Substitutions in a minibinder against a Methylacidiphilum DUF1844 protein

The target is a DUF1844 domain-containing protein from Methylacidiphilum, or possibly one domain of it: MSGSGYTPEEITRNFLGLVMMKYHEVLFLLGILKAPGHELASPKLQEAAEMIDQLEALKVKTQGNLSFEENKTLEHILTELRLSYLKVAKDSESPKEKQSQVEQKLEKPFETDPEKRKFFKSYG

The starting design is an 81-residue minibinder: SEYMKIVAKLIVKRSYFIYKKKGKSKEEALRRIKKLKLGFSSDEIKEIVKDFEDNYDEYKKIFENHPSTKMNEPYLNIIDN

In silico complex, binder last:
Amino acid sequence: MSGSGYTPEEITRNFLGLVMMKYHEVLFLLGILKAPGHELASPKLQEAAEMIDQLEALKVKTQGNLSFEENKTLEHILTELRLSYLKVAKDSESPKEKQSQVEQKLEKPFETDPEKRKFFKSYG
Amino acid sequence: SEYMKIVAKLIVKRSYFIYKKKGKSKEEALRRIKKLKLGFSSDEIKEIVKDFEDNYDEYKKIFENHPSTKMNEPYLNIIDN
């Protein structure tokens, strides 16, 4: 960089660009934001959680150094992403369409079956 | 990493969708999208926007009803100032 370096506006643009990239990546990994021709077979919950953690780290590490608008945007994004993550995680464990049908047929009482607890090798 | 480029293209398309809803010309929208510095040349941005236009109905459904569109609009306002 032989010039003046970065203006405050360029820094804000780059910071918010990074935040918005992660925001959209999380939405894509959760299956909330669809990309024609690139749809995921299922949500990538672990990767989404890791990126939310990265945004949290950004918020913590930039504490006291953000403009009102930057901080407001980051707070709003994190609130939305946490809620979206929880909703998608719940739907993946108990989707009304699939899990309740499967669980009705196979295992809700079976998981609490005392005979299964007598010998639970995967826990011991 | 391949999905990072996929998402960057979605940001281009969503930003274009928002700028057109705000009444910006195509040329003005393209100029503003270049300022987002998503790693695309001007020619690449034109190609991405052409793909959006060629598949407008599908992308409109994705973006118009998506709650994140509200978040992208304030971000673009900051960039434009």
């Amino acid at each position: 960089m032989s010039g003046s370096g970065y203006t405050p506006e360029e820094i804000t643009r780059n910071f918010l660009g990074l935040v918005m990239m992660k925001y959209h990546e999380v939405l894509f990994l959760l299956g909330i934001l669809k990309a024609p021709g690139h749809e995921l077979a299922s949500p990538k919950l672990q990767e989404a959680a890791e990126m939310i953690d990265q945004l949290e780290a950004l918020k913590v590490k930039t504490q006291g150094n953000l403009s009102f608008e930057e901080n407001k945007t980051l707070e709003h994004i994190l609130t939305e992403l946490r809620l979206s993550y929880l909703k998608v995680a719940k739907d993946s464990e108990s989707p009304k369409e699939k899990q309740s049908q499967v669980e009705q047929k196979l295992e809700k009482p079976f998981e609490t079956d005392p005979e299964k607890r007598k010998f639970f090798k995967s826990y011991g | 990493s391949e999905y990072m480029k996929i998402v960057a293209k979605l940001i281009v398309k969503r930003s274009y969708f928002i700028y057109k809803k705000k009444g910006k010309s195509k040329e003005e929208a393209l100029r503003r999208i270049k300022k987002l510095k998503l790693g695309f040349s001007s020619d690449e941005i034109k190609e991405i926007v052409k793909d959006f236009e060629d598949n407008y109905d599908e992308y409109k459904k994705i973006f118009e009803n998506h709650p994140s569109t509200k978040m992208n609009e304030p971000y673009l306002n900051i960039i434009d100032n």

The site is a largely nonpolar helical surface with an adjoining loop. The binder's first helix lies across target M21, H24 and F28, its fourth meets the loop around target P36, and its fifth runs along target L16, M20 and Y23. All structures here are models, and every verdict on binding comes from a computed score, not an experiment. Substitutions are always in the binder, and each design is made from and compared with the best design so far, initially the starting one.

The first design combines R14W and H66S, and predicted binding is about the same. Binder W14 packs against target L33, which the arginine only grazed, while S66 loses the histidine's hydrogen bonds to the backbone of target I32 and L33. Gains and losses may cancel, and the starting design stays.

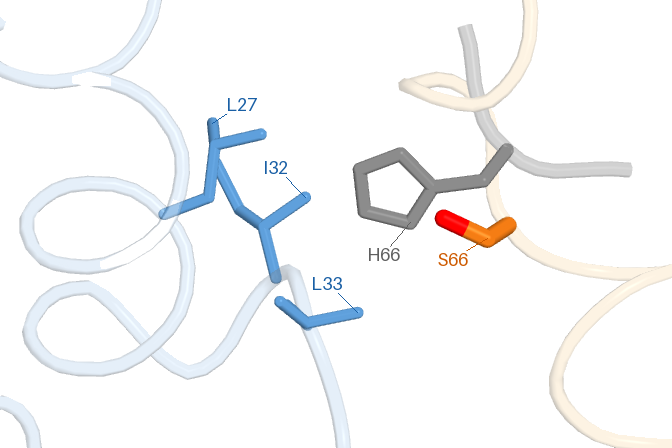
H66S near target L27, I32 and L33, with the old side chain gray, the new one orange and target residues blue. Dashes in these pictures mark polar contacts in a single prediction; only those that persist from model to model count as bonds in the text.

With M4D and E58L, the modelled interaction gets much weaker. Binder M4 had brushed target M21 and E25, and binder E58 had rested on target P36. The variant has no reliable placement on the target. An aspartate could be repelled by target E25, but neither substitution is tested alone.

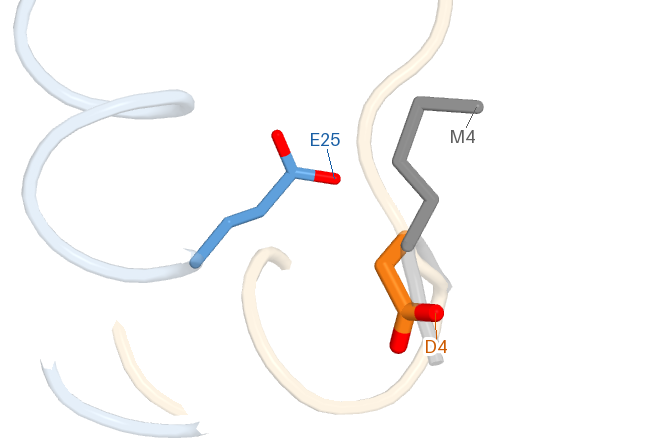
M4D near target E25, with the variant laid onto the earlier design's pose.

The pair V7A and Y75V leaves the score essentially level. Binder A7 keeps target H24 and E25 but no longer reaches M21 or F28, and binder V75 holds target L16 and M20 without G17. Other binder residues pick up contacts, including L38 with target M21, which may offset the smaller side chains.

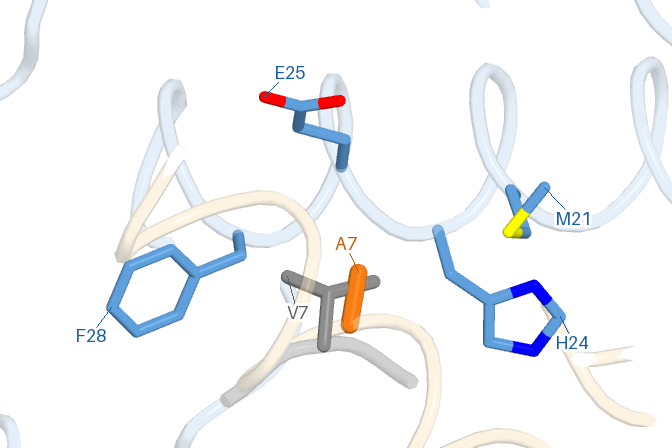
V7A with target M21, H24, E25 and F28.

Y3N together with F63I is computed to be unfavorable. Binder Y3 had covered target F28, L29 and M51 and hydrogen-bonded to E47, whereas the short, polar asparagine retains only F28. Binder position 63 also loses a faint contact with target L33. The lost aromatic packing is a plausible cause.

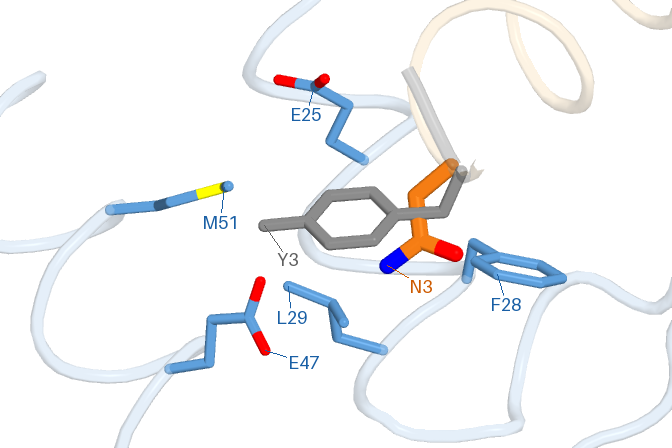
Y3N with target E25, F28, L29, E47 and M51.

For Y59F and N81L, the predicted effect is neutral. Binder F59 sits on target P36 as the tyrosine did, suggesting that the hydroxyl adds little. Binder L81, at the chain's end, only skims target E9.

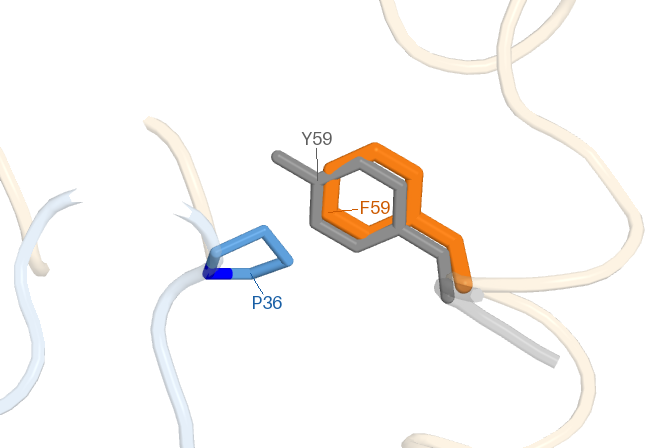
Y59F beside target P36.

A design carrying V7K and M71Y is far inferior by the score. Binder V7 had nestled among target M21, H24, E25 and F28, and binder M71 against target Y23, H76 and I77. No dependable bound arrangement emerges. Burying a charged lysine could be costly, as could fitting in a bulky ring, and the two effects cannot be separated.

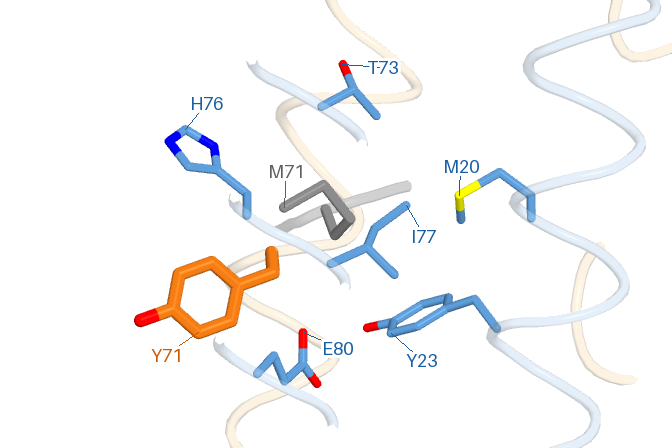
M71Y with target M20, Y23, T73, H76, I77 and E80.

When M71P is paired with N72L, predicted binding is stronger. Binder P71 keeps target H76 and I77 while giving up Y23. Binder L72 packs against target M20, Y23 and H24, where asparagine had only a marginal presence. Leucine suits this mostly nonpolar patch, and proline may steady the early part of the helix, though their shares of the gain are unknown. Both carry forward in the new best design so far.

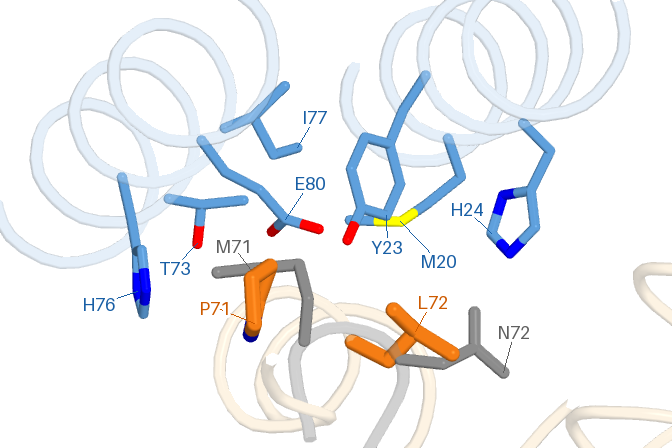
M71P and N72L with target M20, Y23, H24, T73, H76, I77 and E80.

P67S alone makes no appreciable difference to predicted binding. Binder P67 had leaned on target E80, and serine finds no lasting partner. That contact appears dispensable in this design, which is not kept.

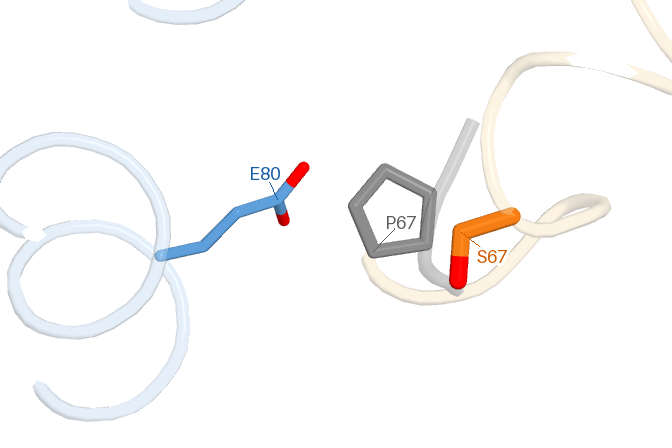
P67S near target E80.

The single substitution I6G has a strongly negative predicted effect. Binder I6 had packed against target F28 and H38. Glycine reaches neither, and neighboring binder V7 loses target F28 too. Removing the side chain probably leaves a gap over the aromatic rings, and glycine may also loosen the helix.

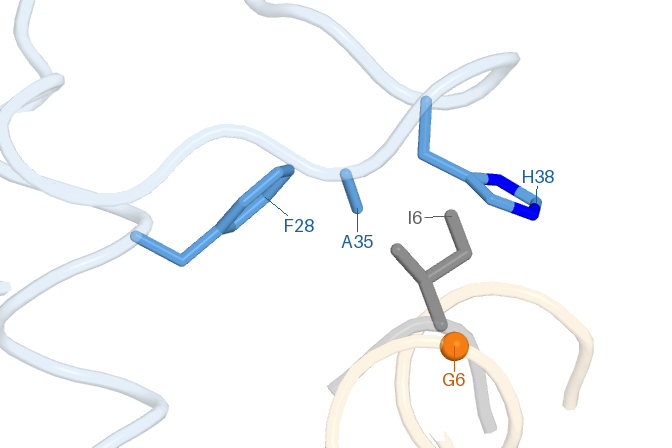
I6G with target F28, A35 and H38.

With I11M, the modelled interaction is about as strong as before. The longer binder side chain keeps target M21 and H24 and extends to M20. Either nonpolar residue seems to serve, and an extra contact does not guarantee a gain. Isoleucine stays.

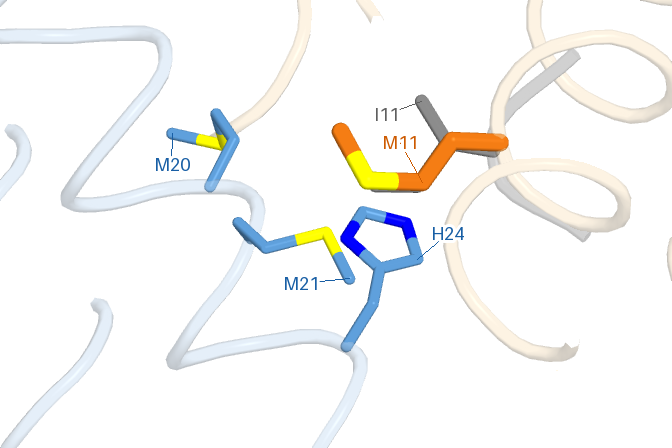
I11M with target M20, M21 and H24.

Combining Y3F and F63V makes predicted binding weaker. Binder F3 still covers target F28 and L29 but misses L40, and binder V63 loses the phenylalanine's contact with target L33. Both unfavorable designs that alter position 3 also shrink position 63, so either site could be responsible.

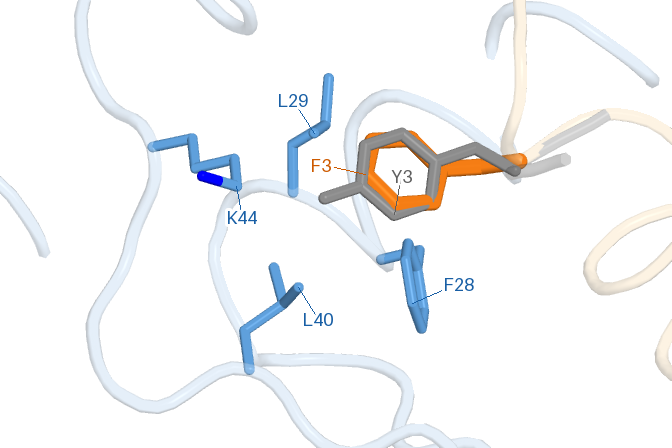
Y3F with target F28, L29, L40 and K44.

M4L with P67H is computed to be neutral. Binder L4 takes over the methionine's packing on target M21, an exchange of one nonpolar side chain for another. Binder H67 sits only loosely by target Y23 and E80. Neither is adopted.

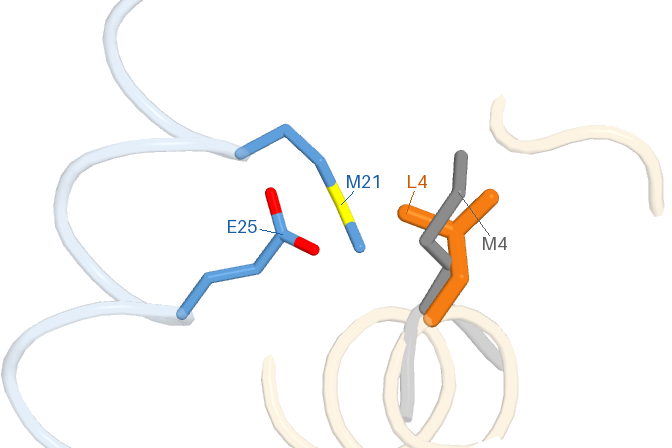
M4L with target M21 and E25.

I11M returns alongside E58A, and the score hardly moves. Binder M11 again adds target M20. Alanine at binder position 58 removes a negative charge near target E39 but gives up most of the contact with target P36, so relief from repulsion may be balanced by lost packing.

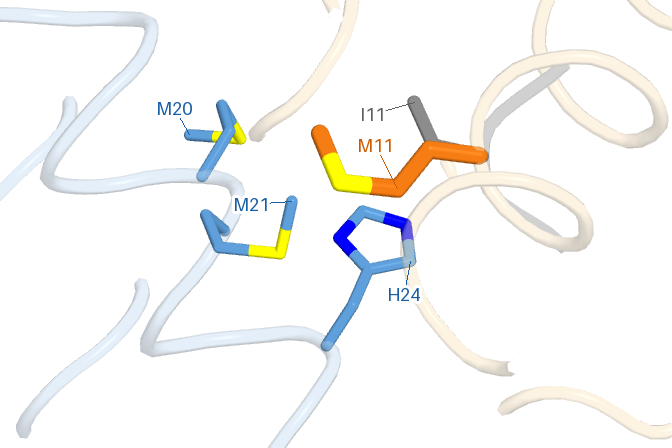
I11M with target M20, M21 and H24.

The predicted effect of E58F and I78D is also negligible. Binder F58 spreads over target K34, A35 and P36, while binder D78 loses target T12 and scarcely meets R13. Binder L10 and I62 each drop a contact with the target loop, so the ring may redistribute packing more than add to it. The best design so far is unchanged.

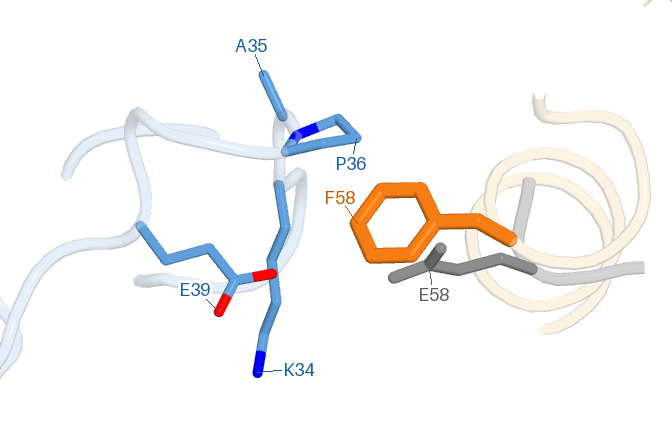
E58F with target K34, A35, P36 and E39.

A design with H66N and L72M is superior by the score. Binder H66, by now resting on target L27, gives way to an asparagine against target L33, and binder P67 gains target I32. Binder M72 keeps target M20 and H24 but releases Y23. A closer fit between the two loops may explain the gain, although the flexible methionine could contribute. This becomes the best design so far.

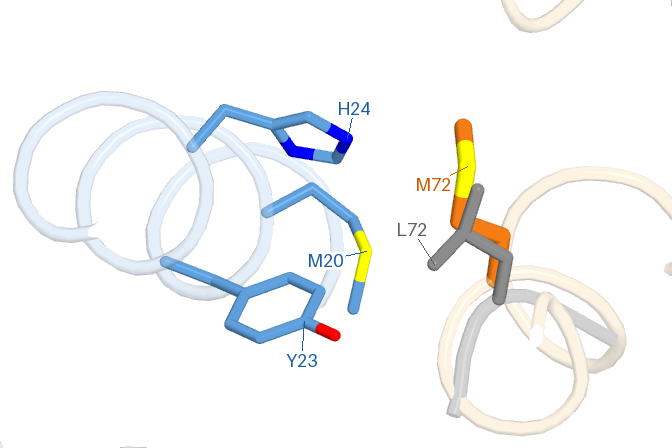
L72M with target M20, Y23 and H24.

I6F and I62L together are computed to be highly unfavorable. Binder F6 retains target F28 and H38 and adds A35, binder L62 keeps target K34 and P36, and binder Y3 loses target L40. These modest shifts do not explain so large a drop. Either new shape might strain the packing.

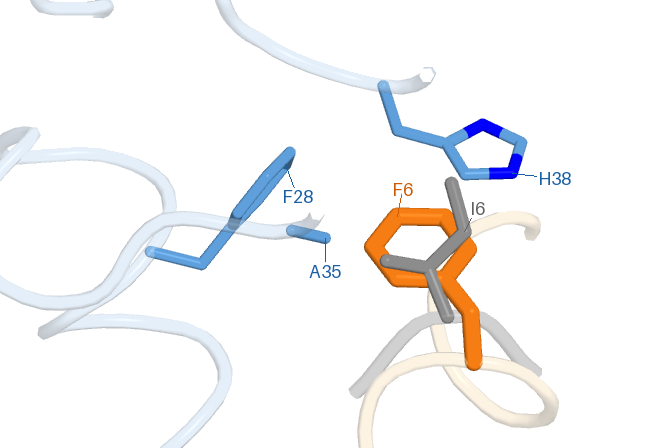
I6F with target F28, A35 and H38.

K20R leaves predicted binding where it was. Neither side chain at this binder position makes a persistent contact with the target, and the positive charge is preserved. Lysine stays.

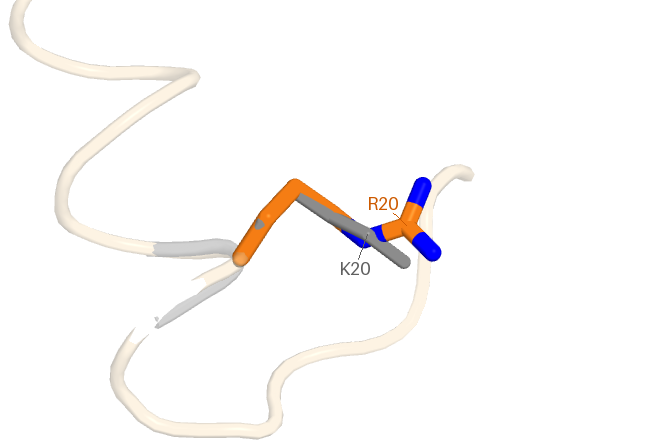
K20R, with no target residue close enough to be drawn.

With R14Q, the modelled interaction gets stronger. Binder Q14 hydrogen-bonds to target H24, as the arginine does in the preceding best design, so the visible gains lie nearby. Binder N66 now bonds to the backbone of target I32, and binder P67 bonds through its backbone to target Y23 and packs on L27. A few contacts elsewhere disappear, including that of binder A8 with target M21. A smaller residue that preserves the hydrogen bond may let the binder loop settle. Q14 joins the best design so far.

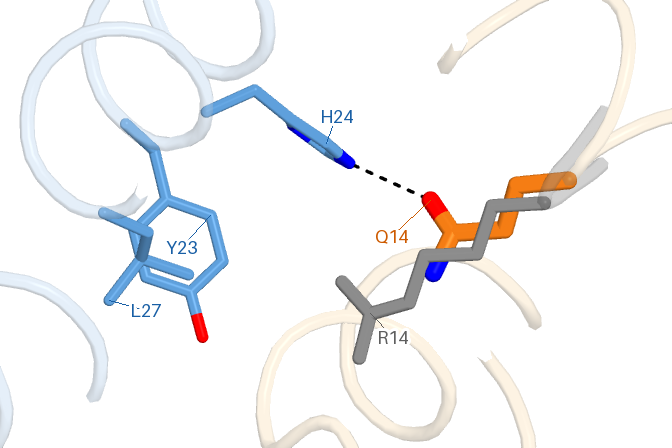
R14Q with target Y23, H24 and L27.

Q14Y combined with S68H makes predicted binding much weaker. Binder Y14 loses the hydrogen bond to target H24. Binder H68 gains one to target E80 and packs against target Y23 and L27, but binder N66 loses target L33, and binder P67 loses its hold on target Y23 and L27. The larger side chains may displace the loop, though neither can be singled out, especially as bulky tryptophan was tolerated at position 14 in an earlier pairing.

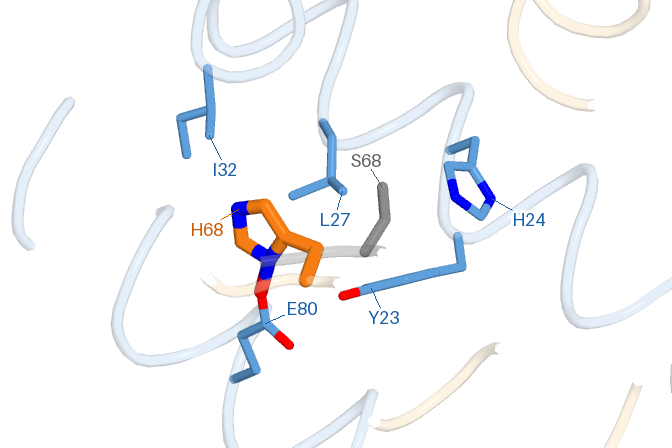
S68H with target Y23, H24, L27, I32 and E80.

The best design overall carries R14Q, H66N, M71P and N72M, the last reached by way of leucine. It has a confidently modelled interface and far stronger predicted binding than the start: SEYMKIVAKLIVKQSYFIYKKKGKSKEEALRRIKKLKLGFSSDEIKEIVKDFEDNYDEYKKIFENNPSTKPMEPYLNIIDN

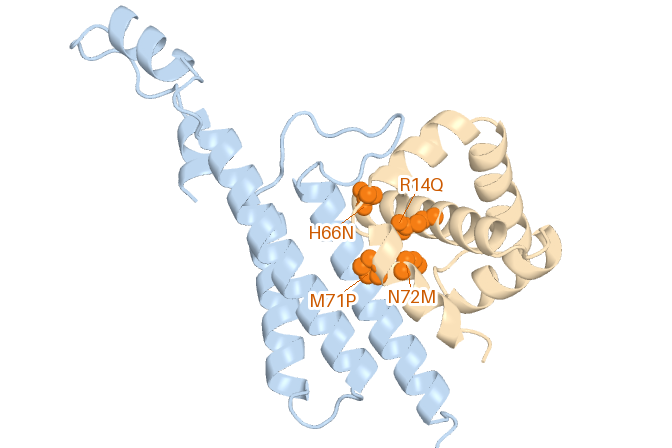
The final complex, with the target pale blue, the binder pale orange and side chains that differ from the start as orange spheres.

Against this target, the predictions favor a nonpolar first-helix face over target M21, F28 and L29. Binder I6 has the clearest individual support. Around it, they favor keeping tyrosine at binder position 3, a small nonpolar residue at 7, and methionine or a branched nonpolar residue at 4 and 11. Binder L10, Y59, I62 and F63 are retained toward the target loop, with phenylalanine tolerated at 59.

Around target M20, Y23, H24 and the I32 and L33 loop residues, the predictions favor compact hydrogen-bonding side chains, glutamine at binder position 14 and asparagine at 66, together with proline at 71 and a nonpolar residue, preferably methionine in that pairing, at 72. Of these, only Q14 is supported by a substitution made alone. Binder Y75 covers target L16 and M20, while positions 20, 58, 67 and 78 appear more permissive.

The predictions argue against glycine at binder position 6. With less certainty, because the substitutions came in pairs, they also disfavor charges at 4 and 7, replacing Y3 while shrinking F63, the F6 and L62 combination, and larger rings at 14, 68 and 71.